How a three-helix minibinder meets CheW: worked problems

The target is the CheW protein from Ruminococcus, an adaptor in bacterial chemotaxis signalling. The sequence used may be one domain of it.

Target sequence: MADVYELLDNGGQLLTFTAGGEYYGFYILDVADIIEMPAFTVIPTAPPYVLGLMNHRGKAVPVMDLRLRLGLPKGDYDDRSCVIVIEVNTMQCGLAVDRVSDVENITTDMIARSPVDTGLVKGFVIRDGRPRIAILDPESVART

The binder is a 70-residue minibinder built from three helices.

Starting design: NIRRIFSRAYRRAIRRGGASRRHRREVRLRLRMYEQFYLALEAAEENGSDDEEMKQVIRDSKAEIERLLQ

This is the structural model for those sequences.
Amino acid sequence: MADVYELLDNGGQLLTFTAGGEYYGFYILDVADIIEMPAFTVIPTAPPYVLGLMNHRGKAVPVMDLRLRLGLPKGDYDDRSCVIVIEVNTMQCGLAVDRVSDVENITTDMIARSPVDTGLVKGFVIRDGRPRIAILDPESVART
Amino acid sequence: NIRRIFSRAYRRAIRRGGASRRHRREVRLRLRMYEQFYLALEAAEENGSDDEEMKQVIRDSKAEIERLLQ
Repeated sequence: MADVYELLDNGGQLLTFTAGGEYYGFYILDVADIIEMPAFTVIPTAPPYVLGLMNHRGKAVPVMDLRLRLGLPKGDYDDRSCVIVIEVNTMQCGLAVDRVSDVENITTDMIARSPVDTGLVKGFVIRDGRPRIAILDPESVART
Repeated sequence: NIRRIFSRAYRRAIRRGGASRRHRREVRLRLRMYEQFYLALEAAEENGSDDEEMKQVIRDSKAEIERLLQ
């Protein structure tokens, strides 16, 4: 389990992926797994951005739709869609995303911090001639 | 029942880490996340699954949360 601010301060490896045509990333040390879209057990009382529960290696893990969690329009999943399993405070949470891309080596000169501390995105990877990557905070994303 | 477990966990965390406003907020937010997840597990167990294997996985996950709060 790692703190997103460790990445922002020191650089490191970022798992990159897409949702809604935009690039996002998690510090790789917060990523526990990447899996194909599973079947979900319904959680009757959950917010609309929660897809349900999955059995992941013997643990019940809630899975969210990342587009909806970010306030973006819902889309359809296909055979290239994935769930990224992140670890937060010894619990796991899954995020359904459009496409997983690559693991990128990020240095601090590429990072611009978000000016607000209350959002889900804590910084951006900015590189000449490439699309920016929004750096997500796992704890903020998992919090309802 | 579960409310008593969370109340005890809150008081224990405050005794160990102190009573500053920031620390109290951080403890409250963490424990709220566990509580919300626990309640979601209960709801799914009761109304969300006919699969006995999944029901057992849910029960095991609830028990793990209870142990973490001790």

The start meets the target with helices 2 and 3, while helix 1 makes no steady contact. On helix 2, the binder's M33 packs on the target's V88, N89 and M91, F37 packs on P62 and M91, and L41 packs on L53. Y34 hydrogen-bonds to T90 and to the backbone of N89, and Q36 hydrogen-bonds to T144. On helix 3, M54 packs on T41, L53, M54 and N55, V57 on N55, K59 and A60, and I58 on L53, while S61 hydrogen-bonds to the backbone of A60.

Every structure and outcome here is computed, not measured: the complexes are predicted, then judged at the interface. The reference is the best design so far, and each mutant is compared with it.

Problem 1. The mutant carries A44M, I58W and E64Y. In the reference, A44 lightly touches the target's V42, I43, P44 and L53, I58 packs on L53, and E64 grazes K59. Can these places hold larger side chains?

Solution. Computed binding goes down sharply, and the reference stays. The prediction gives no trustworthy placement, so no new contacts can be read. All three edits add bulk, which may be too much for a close-fitting surface, but none is tested alone.

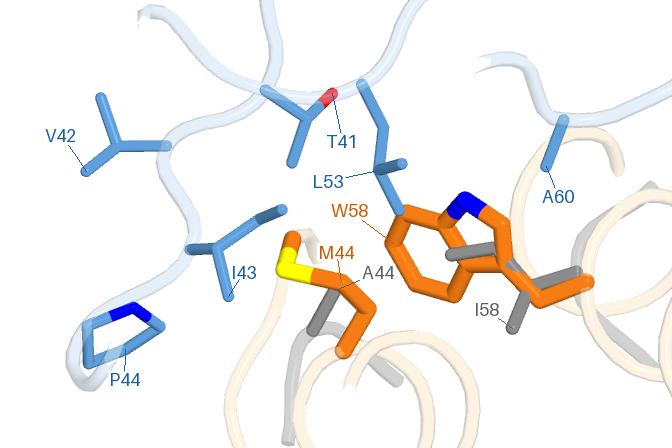
Close-up of A44M and I58W with the target's T41, V42, I43, P44, L53 and A60; the old side chains are gray, the new ones orange and the target's residues blue. In every panel, a dashed line is a polar contact in that particular model; only those that persist from model to model count as bonds in the text.

Problem 2. The edits are A9M, Q36F and V57I. A9 has no steady target contact, Q36 hydrogen-bonds to T144, and V57 packs on N55, K59 and A60. What does the added nonpolar surface do?

Solution. Computed binding falls far, and the reference stays. Yet F36 packs on the target's P47, V50 and T144, and I57 keeps V57's contacts and adds G58. The contacts don't explain the drop; the lost hydrogen bond to T144 is one possible factor.

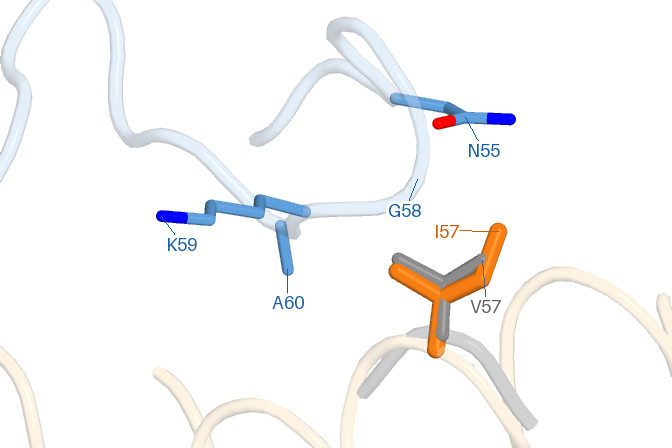
Close-up of V57I with the target's N55, G58, K59 and A60.

Problem 3. V57I returns, now with R30L and Y34F. R30 packs on N89; Y34 packs on M91 and hydrogen-bonds to T90 and to the backbone of N89. How much do the charge and the hydroxyl matter?

Solution. Computed binding barely changes, so the reference is kept. L30 still packs on N89 and F34 on M91, though F34 has no hydroxyl and loses both hydrogen bonds. I57 holds all of V57's contacts. The retained packing probably offsets what is lost.

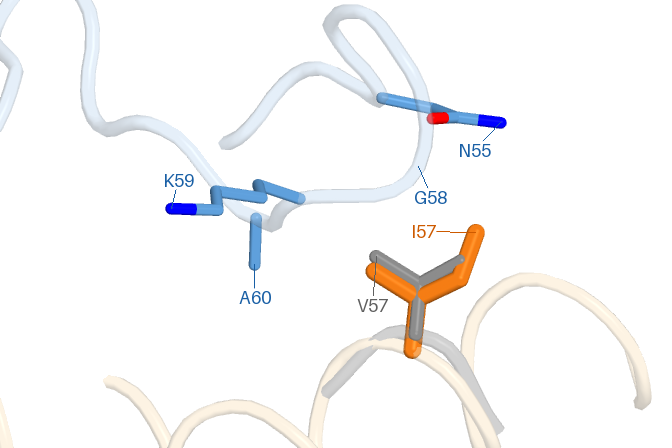
Close-up of V57I beside the target's N55, G58, K59 and A60.

Problem 4. Y34F is now joined by A40P and M54Q. A40 lightly touches I43, and the binder's M54 packs on the target's T41, L53, M54 and N55. Does the interface tolerate this set?

Solution. No: computed binding drops a long way, with no reliable pose to examine. The reference is unchanged. Y34F was tolerated in the previous mutant, so suspicion shifts to the other two. Proline tends to disrupt a helix, and glutamine is more polar than methionine, but the two are not separated here.

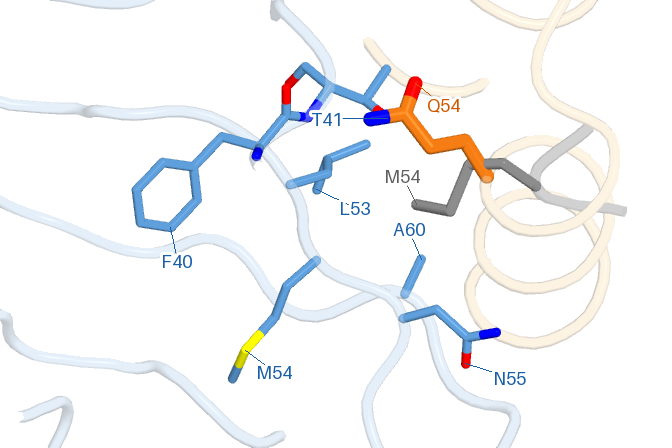
Close-up of M54Q, laid onto the earlier design's pose, with the target's F40, T41, L53, M54, N55 and A60.

Problem 5. The edits are N1D and M33Q. N1 has no steady contact, while M33 packs on V88, N89 and M91. What happens when M33 becomes polar?

Solution. Computed binding is about level, and the reference stays. Q33 only grazes V88, N89 and A142, a weaker hold than M33's. Elsewhere, the binder's E64 gains a salt bridge with the target's K59, which may compensate.

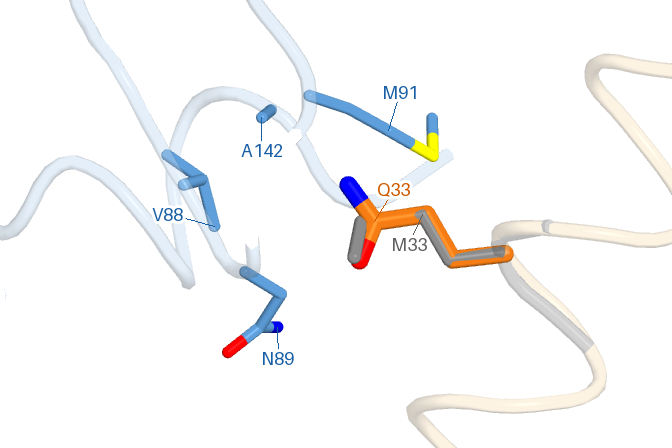
Close-up of M33Q with the target's V88, N89, M91 and A142.

Problem 6. The edits are M54L and S61L, both on helix 3. M54 packs on T41, L53, M54 and N55; S61 hydrogen-bonds to the backbone of A60. Will leucine serve at both?

Solution. Computed binding goes down heavily, again without a dependable pose, and the reference stands. Leucine cannot replace serine's side-chain hydrogen bond, which may contribute, but the pair leaves the blame undivided.

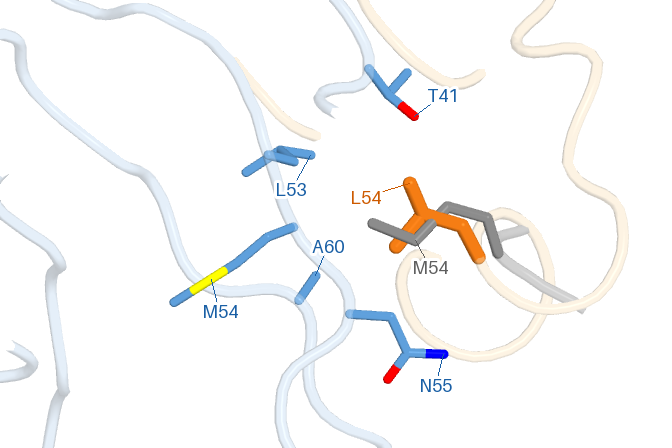
Close-up of M54L with the target's T41, L53, M54, N55 and A60.

Problem 7. The edits are F37Q and V57L. F37 packs on P62 and M91, and V57 on N55, K59 and A60. Can a polar side chain replace the aromatic ring?

Solution. Computed binding holds roughly steady, and the reference remains. Q37 still packs on P62 and M91 and adds a hydrogen bond to the backbone of Q92. L57 packs on N55 and G58 but lets go of K59 and A60. The new hydrogen bond probably helps make up for the lost ring.

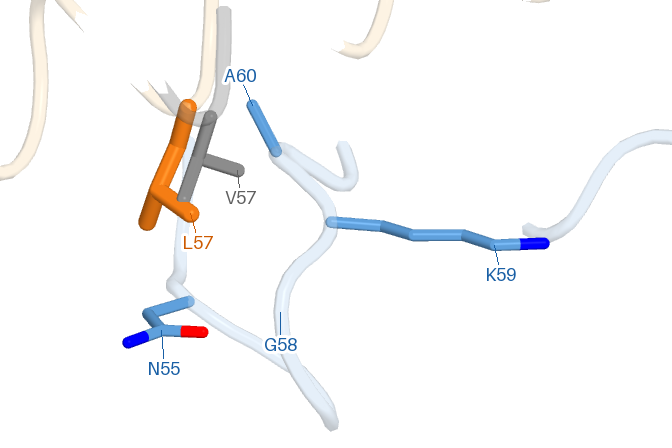
Close-up of V57L with the target's N55, G58, K59 and A60.

Problem 8. I5M stands alone. I5 lies on helix 1 and has no steady target contact. Can such an edit matter?

Solution. Computed binding goes up, and I5M joins the reference. M5 doesn't touch the target either, but on helix 2 Y34 now also packs on N89, and Q36 packs on T144 and hydrogen-bonds to its backbone. The effect is presumably indirect, and the contacts don't show how it arises.

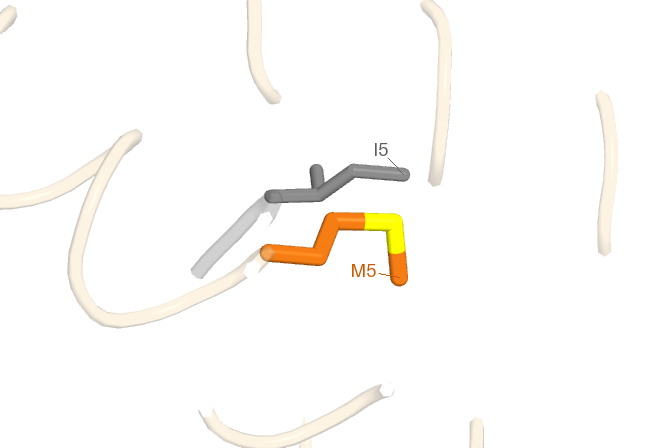
Close-up of I5M; no target residue is close enough to be drawn.

Problem 9. The edits are L41E, A43V and V57Y. L41 packs on L53, A43 lightly touches P44 and T45, and V57 packs on N55, K59 and A60. What do a charge and two larger side chains do?

Solution. Computed binding falls steeply, no pose can be trusted, and the reference stays. Setting a charged glutamate where leucine met the target's nonpolar L53 is a likely cost, though the other edits may share it.

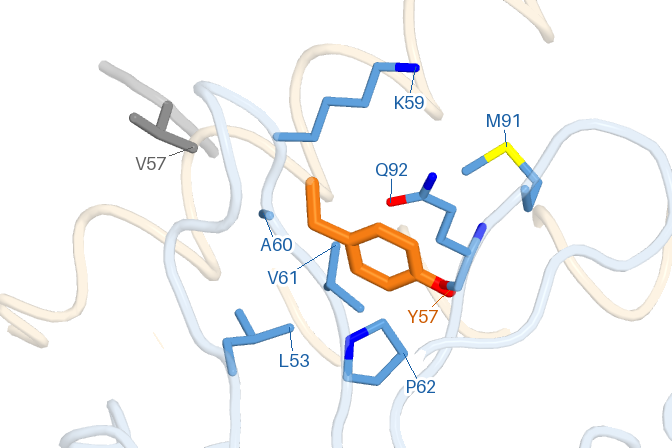
Close-up of V57Y, laid onto the earlier design's pose, with the target's L53, K59, A60, V61, P62, M91 and Q92.

Problem 10. The edits are E26A and M33W. E26 has no steady contact; M33 packs on V88, N89 and M91. Does a large aromatic improve on methionine?

Solution. Not in this setting: computed binding goes down, and the reference stays. W33 packs only on M91, while Y34 loses N89 and Q36 loses its packing on T144 and its hydrogen bond to that residue's backbone. The bulky ring may fit poorly in this pose.

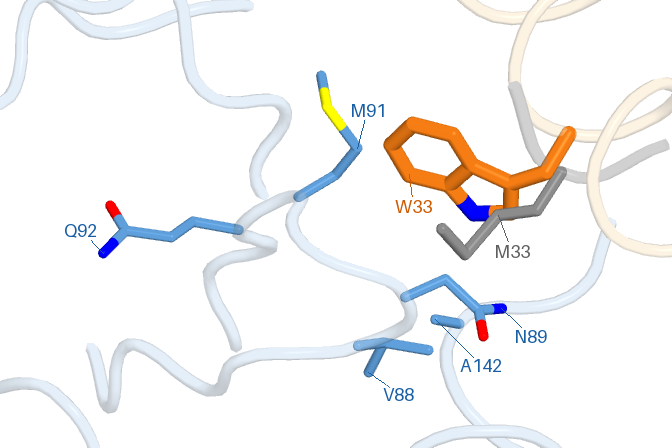
Close-up of M33W with the target's V88, N89, M91, Q92 and A142.

Problem 11. E26A and M33W return with Q36F added. In the reference, Q36 packs on T144 and hydrogen-bonds to it, including to its backbone. Does the third edit change the answer?

Solution. It does: computed binding goes up, and all three edits join the reference. The binder shifts on the target. W33 now packs on P62, M91, C93, A142 and T144 and hydrogen-bonds to the backbone of Q92; F36 packs on I43, P47 and P62; A26 reaches N89; and R25 forms a salt bridge with E139. Q36F is the only difference from the previous mutant, so it tips the balance in this company, probably by adding nonpolar contact.

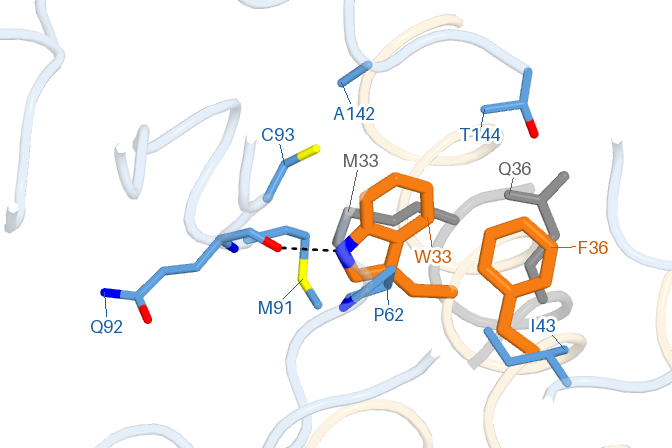
Close-up of M33W and Q36F, the old binder laid onto the new pose, with the target's I43, P62, M91, Q92, C93, A142 and T144.

Problem 12. L68N is the only edit. L68 sits near the end of helix 3 without steady target contact. Is it free to become polar?

Solution. Apparently not: computed binding drops greatly, and the reference stays. N68 touches nothing on the target, yet the pose shifts. R25 loses E139 and A26 loses N89, while Y34 and F37 gain M91. L68 may support the binder's own nonpolar packing, but the contacts cannot confirm it.

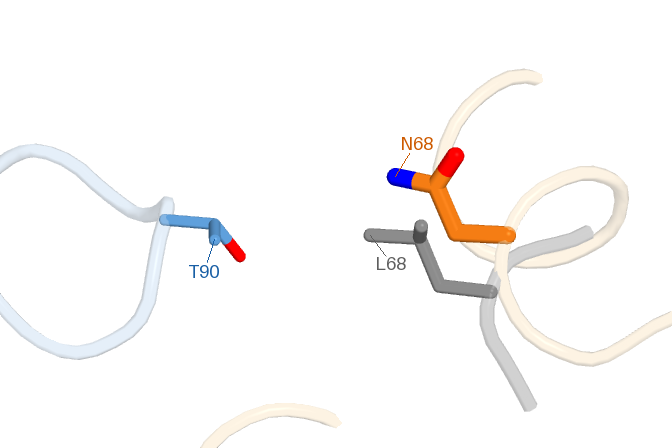
Close-up of L68N with the target's T90.

Problem 13. The edits are F37L and N47R. In the shifted pose F37 packs on L53, A60 and P62; N47 has no steady contact. Is the ring needed?

Solution. Computed binding is nearly unchanged, and the reference is kept. L37 holds L53 and A60 but gives up P62, and R47 just brushes T41 and V42. Leucine is also nonpolar, which likely explains the tolerance.

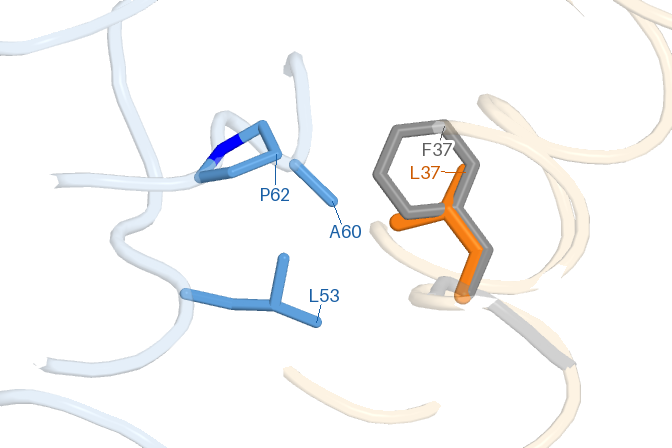
Close-up of F37L with the target's L53, A60 and P62.

Problem 14. The edits are W33Y and F36D, at the two aromatics of helix 2. W33 packs on P62, M91, C93, A142 and T144 and hydrogen-bonds to the backbone of Q92; F36 packs on I43, P47 and P62. What if one shrinks and the other becomes charged?

Solution. Computed binding goes far down, and the reference stays. Y33 keeps only M91 and A142, D36 hydrogen-bonds to T144, and the pose shifts, costing R25 its contacts with E139. Losing nonpolar contact at both positions is the probable reason, with the shares unknown.

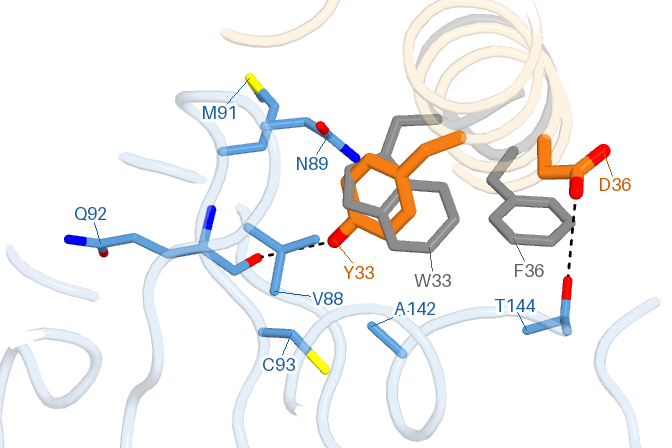
Close-up of W33Y and F36D, the old binder laid onto the new pose, with the target's V88, N89, M91, Q92, C93, A142 and T144.

Problem 15. The edits are R30W, A40P and M54L. R30 packs on M91, A40 on I43 and L53, and M54 on T41, L53, M54 and N55. Does the new pose accept them?

Solution. Computed binding plunges, with no pose worth reading, and the reference stands. Proline within helix 2 is a plausible culprit, but the three edits are not separated.

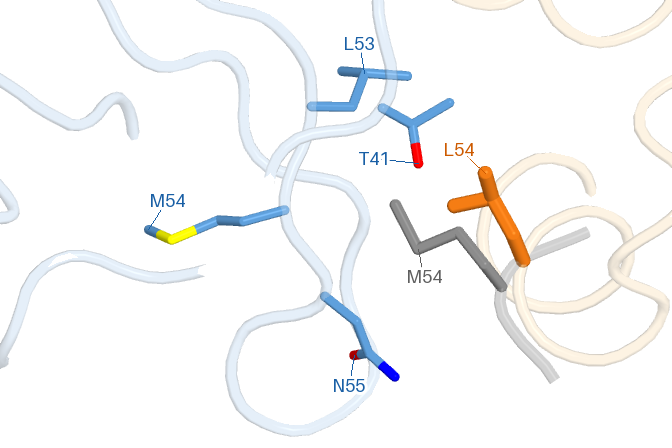
Close-up of M54L with the target's T41, L53, M54 and N55.

Problem 16. The edits are I14L, F37L and E42R. I14 and E42 have no steady contact; F37 packs on L53, A60 and P62. Does this mix move the balance?

Solution. Hardly: computed binding stays about where it was, and so does the reference. L37 again keeps L53 and A60 without P62, and neither L14 nor R42 reaches the target. One nonpolar side chain replacing another fits the small effect.

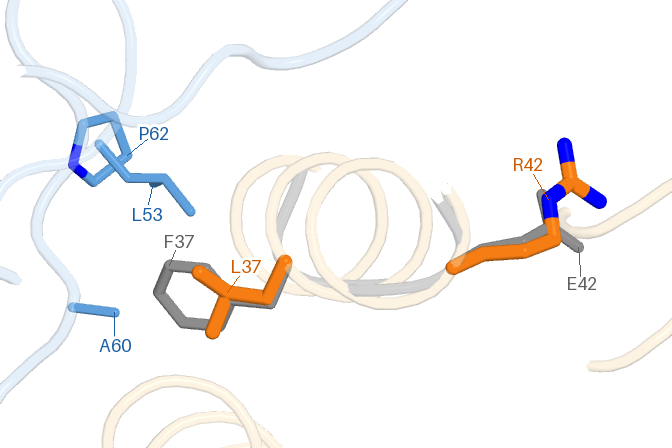
Close-up of F37L and E42R with the target's L53, A60 and P62.

Problem 17. E42R returns, now with F6L. Neither F6, on helix 1, nor E42 steadily touches the target. Can two such edits count?

Solution. Computed binding goes up, and both edits join the reference. Neither new side chain meets the target, and R25 even loses its salt bridge with E139. The contacts leave the gain unexplained, and the two edits are not separated.

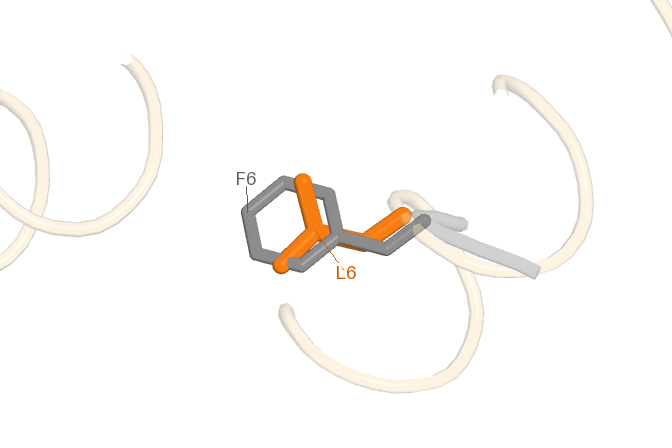
Close-up of F6L; no target residue is close enough to be drawn.

This last mutant is the overall best, with computed binding far above the start. It carries I5M, F6L, E26A, M33W, Q36F and E42R.

Final design: NIRRMLSRAYRRAIRRGGASRRHRRAVRLRLRWYEFFYLALRAAEENGSDDEEMKQVIRDSKAEIERLLQ

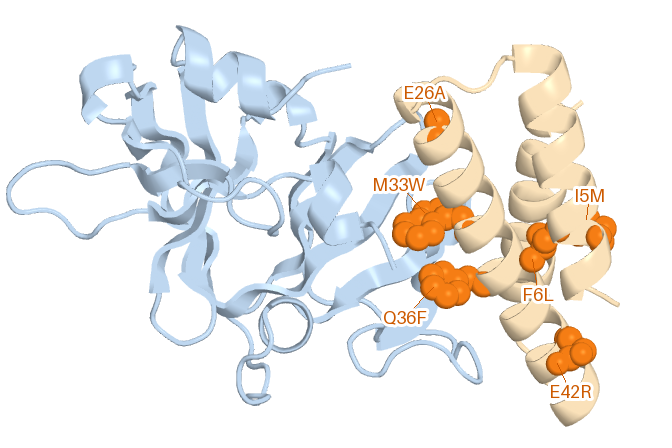
The whole final complex, with the target pale blue, the binder pale orange and the side chains that differ from the start as orange spheres.

What does this target want from a binder? The predictions favor a mostly nonpolar face on helix 2. W33 covers P62, M91, C93 and A142, and F36 covers I43, P47 and P62. They work as a pair: W33 without F36 does worse, and F36 did badly in an earlier mutant without W33. Position 37 is more forgiving, since F, L and Q all hold up in the mixtures tried.

On helix 3, the predictions favor keeping M54 against T41, L53, M54 and N55, since every mutant that changes it fails, though always alongside other edits. Position 57 suits a medium-sized nonpolar side chain: V, I and L can all serve, while Y appears only in a failed mixture. S61, bonded to the backbone of A60, is also best kept, with the same doubt.

The predictions advise against proline at position 40, a charge at 41 and extra bulk at 44 and 58, though none of these is tested alone. Residues away from the target deserve care too: I5M helps and L68N hurts, each as a single edit, without either side chain touching the target.